Mutating a nanobody against an FHA domain-containing protein

The starting design was a 116-residue nanobody, modelled against an FHA domain-containing protein from Hyphomicrobiales.

Target sequence: MLPHVTLTLARGPDFPDGSVDRGYEIDAPLDADGQLDPALWLEQRVHCRVRRFWLGEPNRDGRLVHRQGGFGGGTWLIDYDDRTTDDDEPGYRLGSHRFIKGEYVSIRDDDTMRTFRVSHVRRS

Starting nanobody: QLQLVESGGGLVQAGGSMRLSCAASGSIRGYIVGWHRQAPGKQRELVAAIYDTITAYDDSVKGRFTISRDNTKNTVYLQMNSLKVEDTAVYYCARQDYTSDEWDYWGQGTQVTVSS

A model of the two together, with the target as the first chain:
């Protein structure tokens, strides 16, 4: 089974203390180093599910996808089930993306780039 | 509308090799193409997939099967080596958008029969 990752909002301008009630749960195709693996994604695509949770807003569900040759080269995106347009500008931009507890990742949520902490990783 | 046509199936002895082709009537660039198989009385299963240069394989065929493509011919190949009787099935190619979890176009299938 794919690792299950919990991300929670890190400290930032809009949320000076961060938030445990704002973040993502991802069934992620991780290699042994905790990095997203495109071959594992291709193999396990239907299982790479994403849930965004944000206090005061309904949950949004979607999938993690890998797009070759996007803006900035190959990119990892969240494709929400409720998407009503085909504007697929990259939403998830990777610098270093190690899904290991305590590391940080950035996700563009709507037009806002936000930083999240990896709070939990359950490997099976 | 896109059409996918498989060819290359037939009868082969165990231990032998066979190459399947999936010819597309239009561009498959930017799409995932998968080879699936269905043995009698069994569910259809994904065997191999290709997306640009990224490939993935079912564990039962790793090291024996190779998926590849030729974008100038809009054709995807499945090279099957060291064939086993349990590889006997109808083989189908299918296309999937990378943002979809469904295969939206399917070929008609080609029979592969591996005799002992």
């Amino acid at each position: 089974m794919l690792p299950h990752v919990t991300l929670t909002l890190a400290r930032g301008p809009d949320f000076p203390d961060g938030s445990v009630d704002r973040g993502y749960e991802i069934d992620a195709p991780l290699d042994a180093d905790g990095q997203l693996d495109p071959a594992l994604w291709l193999e396990q695509r239907v299982h790479c599910r994403v849930r965004r949770f944000w206090l005061g807003e309904p949950n949004r569900d979607g999938r993690l996808v890998h797009r070759q040759g996007g803006f900035g080269g190959g990119t990892w995106l969240i494709d929400y089930d409720d998407r009503t347009t085909d504007d697929d500008e990259p939403g998830y931009r990777l610098g270093s993306h190690r899904f290991i507890k305590g590391e940080y990742v950035s996700i563009r949520d709507d037009d806002t780039m936000r930083t999240f902490r990896v709070s939990h990783v359950r490997r099976s | 509308q896109l059409q996918l046509v498989e060819s290359g199936g037939g009868l082969v002895q165990a231990g032998g090799s066979m190459r399947l082709s999936c010819a597309a009537s239009g561009s498959i660039r930017g799409y995932i193409v998968g080879w699936h198989r269905q043995a009698p009385g069994k569910q259809r299963e994904l065997v191999a997939a290709i997306y640009d240069t990224i490939t993935a394989y079912d564990d039962s065929v790793k090291g024996r099967f190779t998926i590849s493509r030729d974008n100038t011919k809009n054709t995807v190949y499945l090279q099957m080596n060291s064939l086993k009787v349990e590889d006997t099935a109808v083989y189908y190619c299918a296309r999937q958008d990378y943002t979809s979890d469904e295969w939206d176009y399917w070929g008609q299938g080609t029979q592969v029969t591996v005799s002992s």

All structures here were predicted, and every change in binding was estimated from them by computation rather than measured. Numbering runs sequentially along each chain and follows no antibody scheme.

The nanobody's CDR2 lay against a helical stretch of the target around L42 and reached over to target H66 and Q68. CDR1 contributed I32, while CDR3 met three target arginines, R45, R63 and R67. Each round mutated the current lead, meaning the best nanobody so far.

Round 1 tried I32W/A56K. I32 had rested on target L42 and R45, and A56 on target L42 and E43. The pair ranked worse than the start, and the variant could not be placed reliably. Either larger side chain may have crowded the helix.

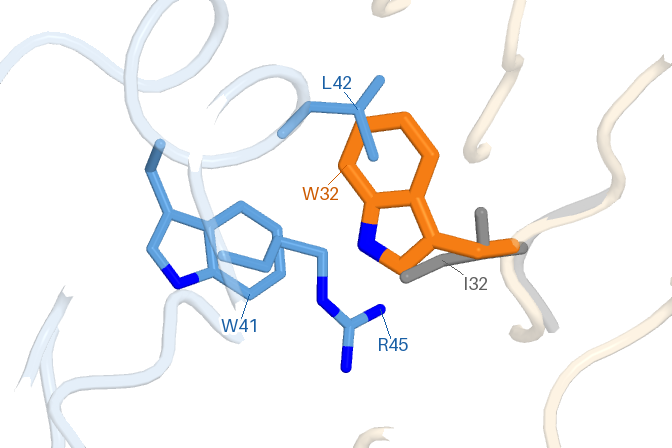
I32W overlaid on the earlier pose, with the old side chain gray, the new one orange, and target W41, L42 and R45 blue. Here and below, any dashes link polar atoms that lie close in one sampled model; the text counts only contacts that most of the models share.

Round 2 made D52S/D101L. D52 had touched target Q68, and D101 had formed a salt bridge with target R63. The result was far superior by the score and became the current lead. S52 still met Q68, while L101 lay against target R45, V46 and R63. Binder Y98 and T99 gained contacts with target H66 and P90, respectively. Arginine has a hydrocarbon stem beneath its charged tip, so two arginines and a valine could plausibly cradle a leucine, although this round did not separate the two mutations.

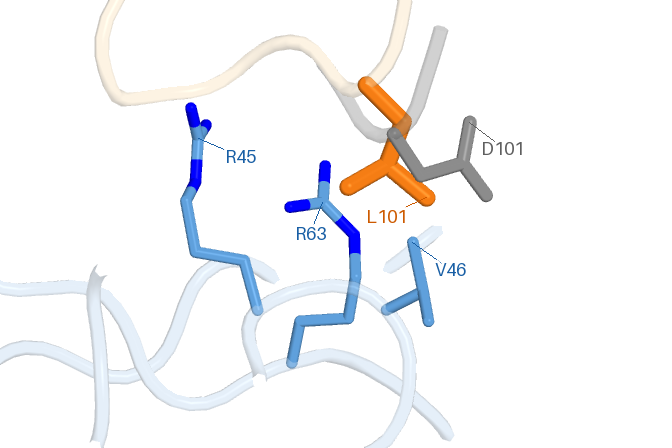
D101L beside target R45, V46 and R63.

In round 3, Y51N replaced a tyrosine that contacted target W41, L42, R67 and Q68 and hydrogen-bonded to the backbone of H66 and Q68. It was predicted to be severely damaging, and no dependable pose emerged. Asparagine was probably too short to span those partners.

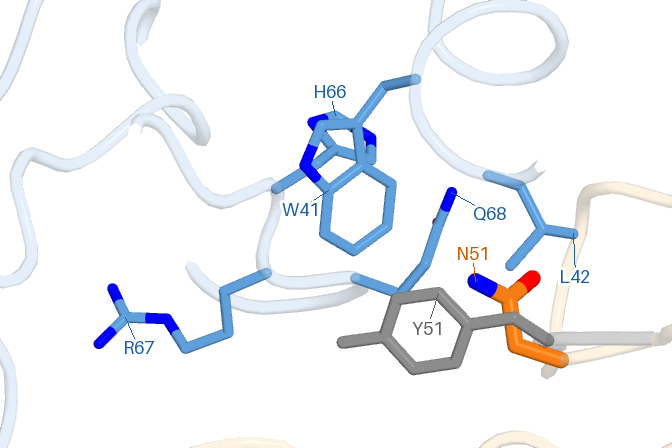
Y51N overlaid on the earlier pose, near target W41, L42, H66 and Q68.

Round 4 introduced D97H, at a residue whose backbone had hydrogen-bonded to target R45. The mutation was computed to be favorable and was carried forward. H97 only grazed R45, so the contacts did not explain the gain.

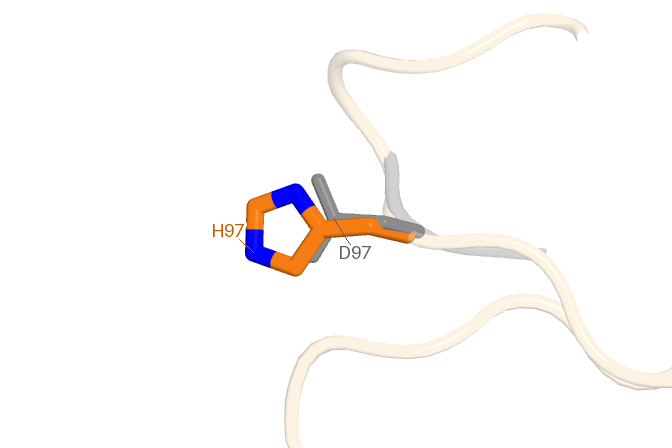
D97H, with no target residue near enough to draw.

Round 5 combined A56Y/L101W, changing the alanine beside target L42 and E43 and the leucine on target R45, V46 and R63. It ranked far worse, with no trustworthy placement. One or both sites may have lacked room for an aromatic ring.

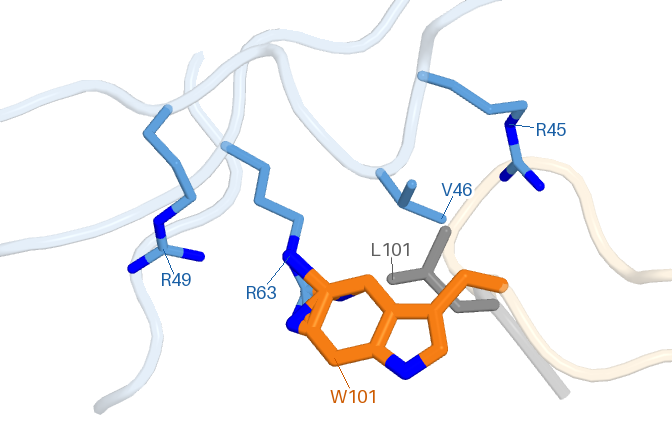
L101W with target R45, V46, R49 and R63.

Round 6 tested Y98R. The tyrosine had lain along target V65, H66 and R67, its backbone bonded to target R45. The change was computed to be strongly unfavorable and left the pose uncertain. A positive charge may have been unwelcome among the target's arginines, on top of the loss of the ring.

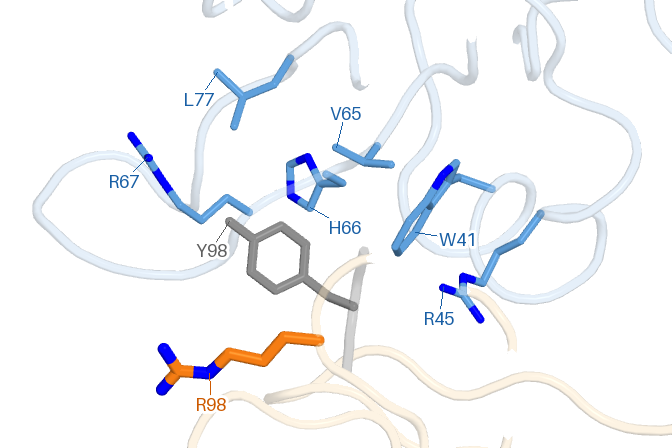
Y98R overlaid on the earlier pose, near target R45, V65, H66 and R67.

Round 7 brought S52G/Y57L. S52 had contacted target Q68, and Y57 had only brushed target E43. This variant ranked better and became the current lead. G52 hardly reached Q68 and L57 had no lasting target contact, but binder Y51 now leaned on target H66. Glycine's flexibility might have let CDR2 settle, though either mutation could have been responsible.

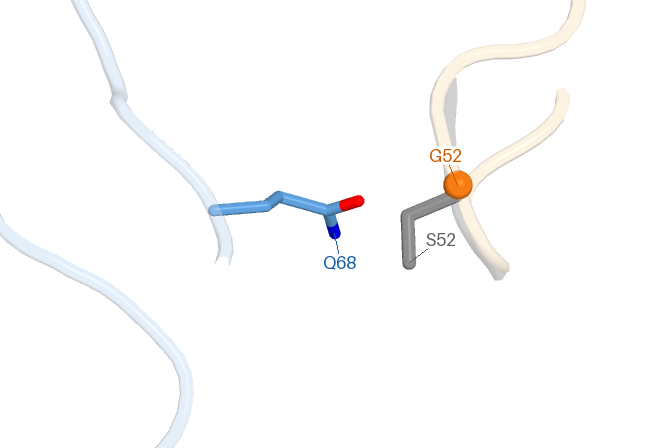
S52G next to target Q68.

Round 8 restored two aspartates with H97D/L101D, where H97 had skimmed target R45 and L101 had covered R45, V46 and R63. The variant was far inferior by the score. D97 recovered its backbone hydrogen bond, but D101 made only glancing contacts and no salt bridge. Nonpolar coverage seemed to matter more here than opposite charge.

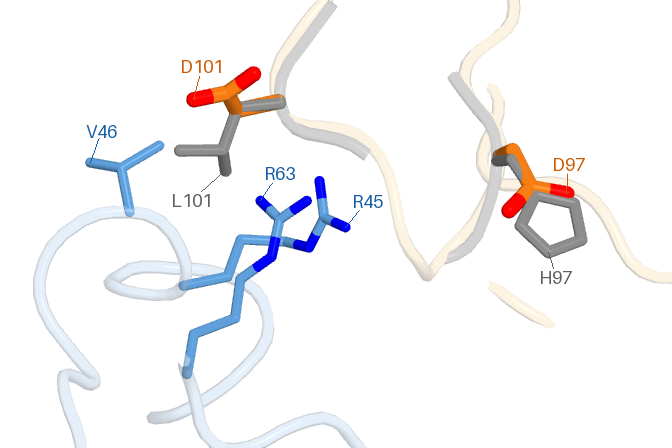
H97D/L101D with target R45, V46 and R63.

In round 9, A49S/L101M altered an alanine at the edge of target L42 and that same leucine. The pair ranked worse. Both new residues kept the old contacts, while binder D59 came near the like-charged target E43. That repulsion, methionine's greater flexibility or serine's polarity could have accounted for the loss.

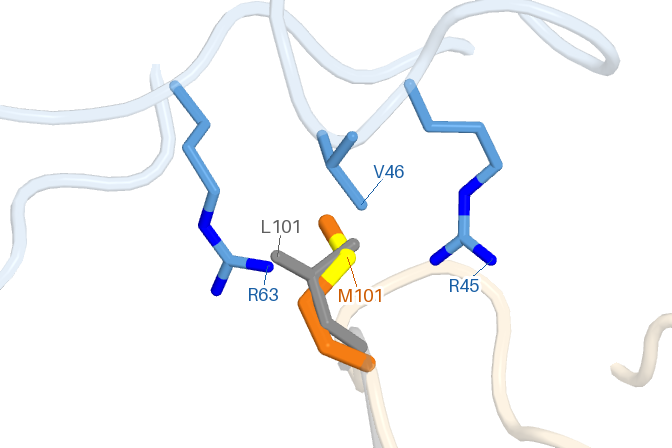
L101M against target R45, V46 and R63.

Round 10 made Y51M/T99Y. Y51 had bridged target W41, L42, H66 and Q68, and T99 had rested on target P90. The combination was predicted to be highly damaging. M51 retained W41 and Q68 but neither hydrogen bond, and binder Y98 lost target H66. Y99 kept P90 and added a backbone bond to target R63, and binder K62 formed a salt bridge with target E43. These additions apparently could not offset the losses around position 51.

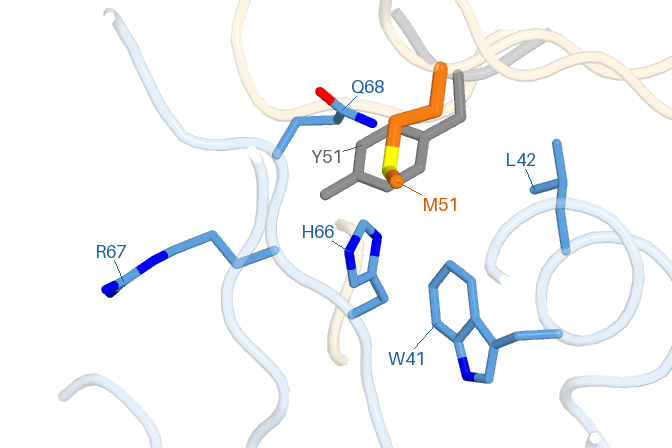
Y51M among target W41, L42, H66 and Q68.

Round 11 used L101G alone, removing the side chain that covered target R45, V46 and R63. It ranked far worse and gave no convincing pose. This suggested that the leucine itself mattered, although glycine may also have loosened the loop.

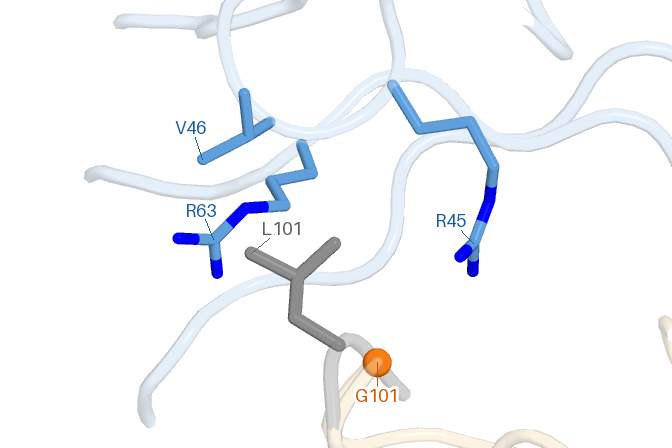
L101G overlaid on the earlier pose, near target R45, V46 and R63.

Round 12 tried S100T, where the serine's backbone had bonded to target R45. It was predicted to be tolerated, ranking about level, and the current lead stayed. T100 kept the bond, presumably because an extra methyl group left the main chain undisturbed.

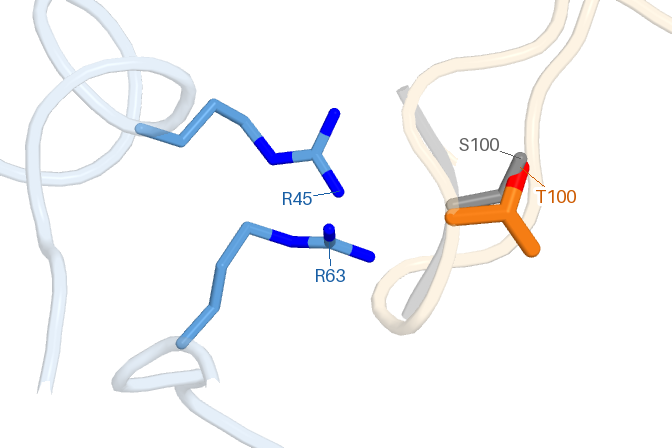
S100T beside target R45 and R63.

Round 13 enlarged two residues with I32F/Y98W. I32 had met target L42 and R45, and Y98 had met target V65, H66 and R67. The pair was computed to be very unfavorable, and its placement was unresolved. Excess bulk at either position was a plausible cause.

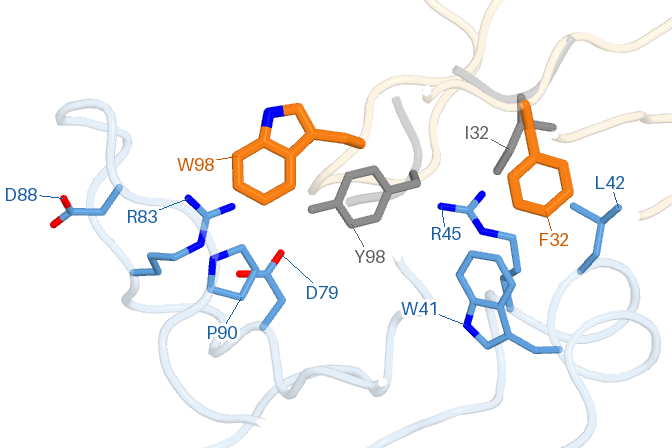
I32F/Y98W overlaid on the earlier pose, near target W41, L42, R45 and P90.

In round 14, G52R/L101V changed the glycine at the fringe of target Q68 and the leucine on target R45, V46 and R63. The outcome was much inferior by the score, without a reliable pose. Valine may have lacked reach, or arginine may have disturbed CDR2.

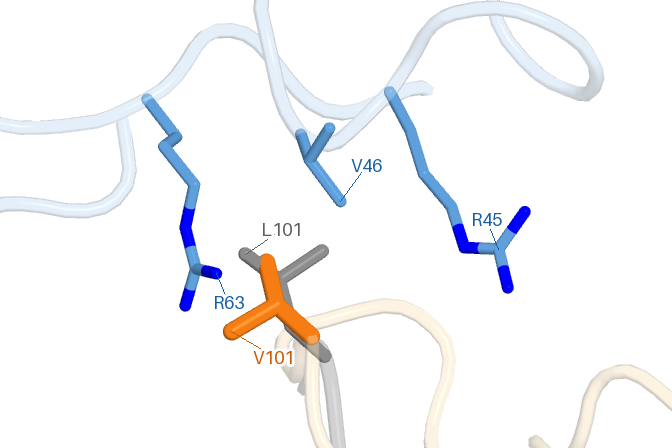
L101V with target R45, V46 and R63.

Round 15 exchanged the ring lying along target V65, H66 and R67 for an acid, through Y98D. It ranked worse. D98 kept V65 and the backbone bond to target R45, and formed a salt bridge with R67, but both it and binder Y51 lost hold of H66. Charge pairing appeared to compensate only partly for the ring, consistent with the larger penalty for arginine here.

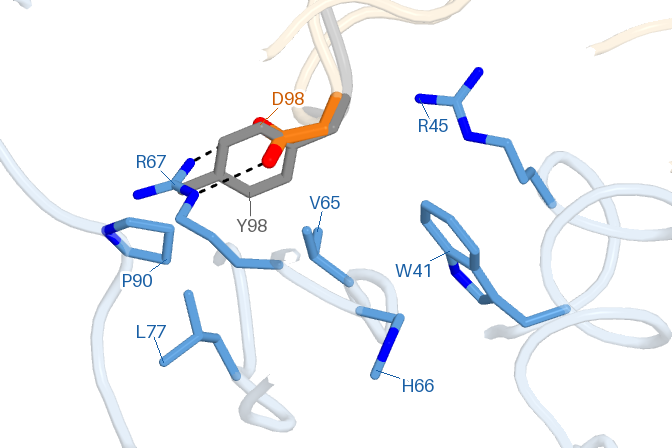
Y98D near target R45, V65, H66 and R67.

Round 16 paired T55V/Y98F, changing a threonine that brushed target L42 and the tyrosine on target V65, H66 and R67. The variant was computed to be roughly neutral and was not adopted. Both positions kept their contacts, suggesting that the hydroxyl at 98 contributed little.

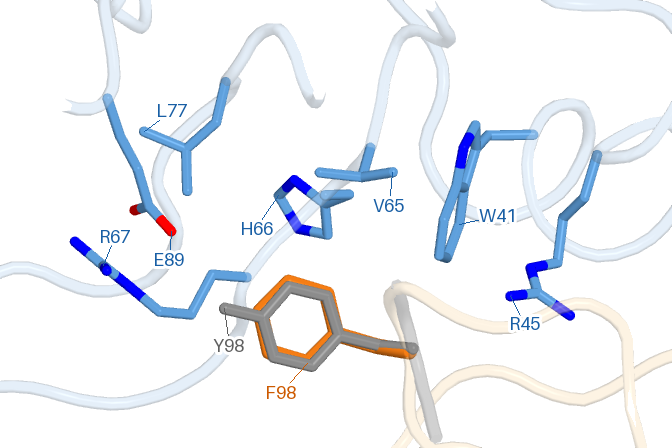
Y98F alongside target R45, V65, H66 and R67.

Round 17 tested Y51V/S100Y. Y51 had spanned target W41, L42, H66 and Q68, and the S100 backbone had bonded to target R45. The pair was predicted to be severely damaging. Y100 preserved that bond, but V51 reached only L42, and binder Y98 lost H66. Shortening residue 51 seemed the likelier cause, though it was not isolated.

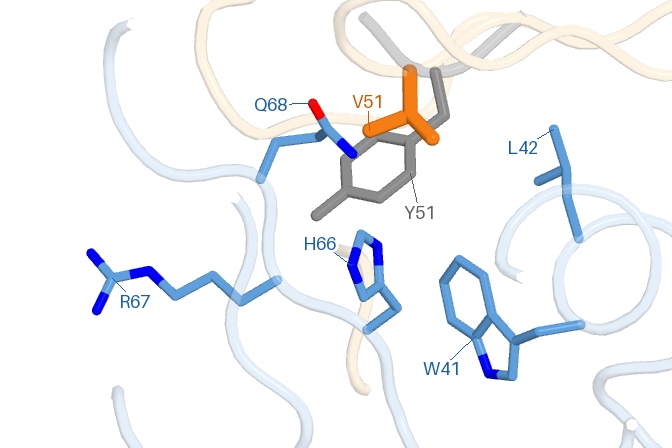
Y51V among target W41, L42, H66 and Q68.

Round 18 made R29I/H97V. R29 had no persistent target contact, and H97 had only grazed target R45. The variant was inferior by the score. Neither new residue engaged the target steadily, while binder Y98 and T99 picked up target L77 and D79, respectively. The contacts offered no clear reason for the decline.

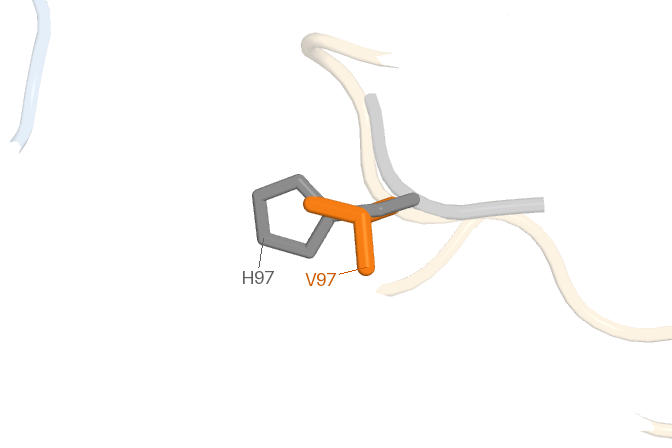
H97V, with no target residue close enough to show.

Round 19 introduced T99Y/S100Q, where T99 had sat on target P90 and the S100 backbone had bonded to target R45. It ranked far worse. Q100 kept its bond and Y99 made a backbone bond to target R63, but the P90 contact disappeared, as did that between binder Y98 and target H66. The larger side chains may have shifted CDR3.

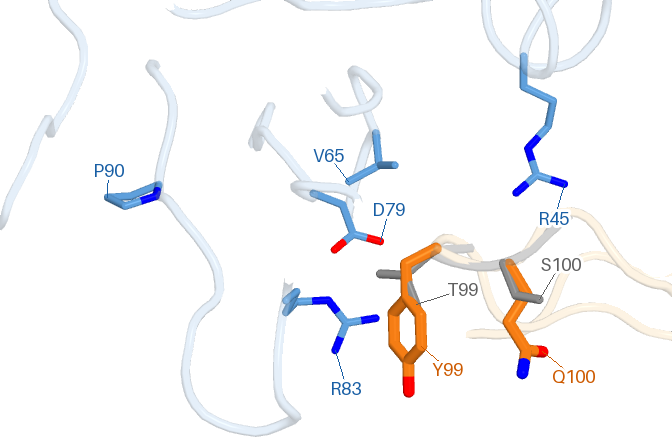
T99Y/S100Q near target R45, V65, D79, R83 and P90.

The best design overall was the lead from round 7, which differed from the start by D52G/Y57L/D97H/D101L. It ranked far better than the starting nanobody, and its interface was predicted with confidence.

Final nanobody: QLQLVESGGGLVQAGGSMRLSCAASGSIRGYIVGWHRQAPGKQRELVAAIYGTITALDDSVKGRFTISRDNTKNTVYLQMNSLKVEDTAVYYCARQHYTSLEWDYWGQGTQVTVSS

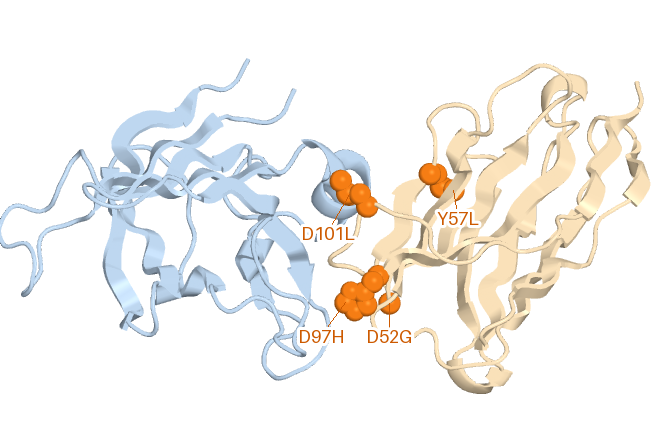
The final complex, with the target pale blue, the binder pale orange and the side chains that differ from the start as orange spheres.

The predictions favored a binder built on three side chains. Tyrosine at 51 joined target W41 and L42 to the backbone of H66 and Q68. Tyrosine at 98, or apparently phenylalanine, covered target V65 through R67. Leucine at 101 fitted among target R45, V46 and R63. Around them, binder I32, I54 and A56 enclosed target L42, binder T99 met target P90, and binder Q96 and the backbone at 98 and 100 hydrogen-bonded to target R45. Glycine at 52, leucine at 57 and histidine at 97 belonged to the best design despite making little direct contact.

The predictions argued against shrinking 51 or 101 and against either charge at 98. They also disfavored extra bulk at 32, 56, 99 and 101, although that evidence came only from paired mutations. For all its arginines, this surface was predicted to prefer well-fitted aromatic and aliphatic side chains to acidic ones.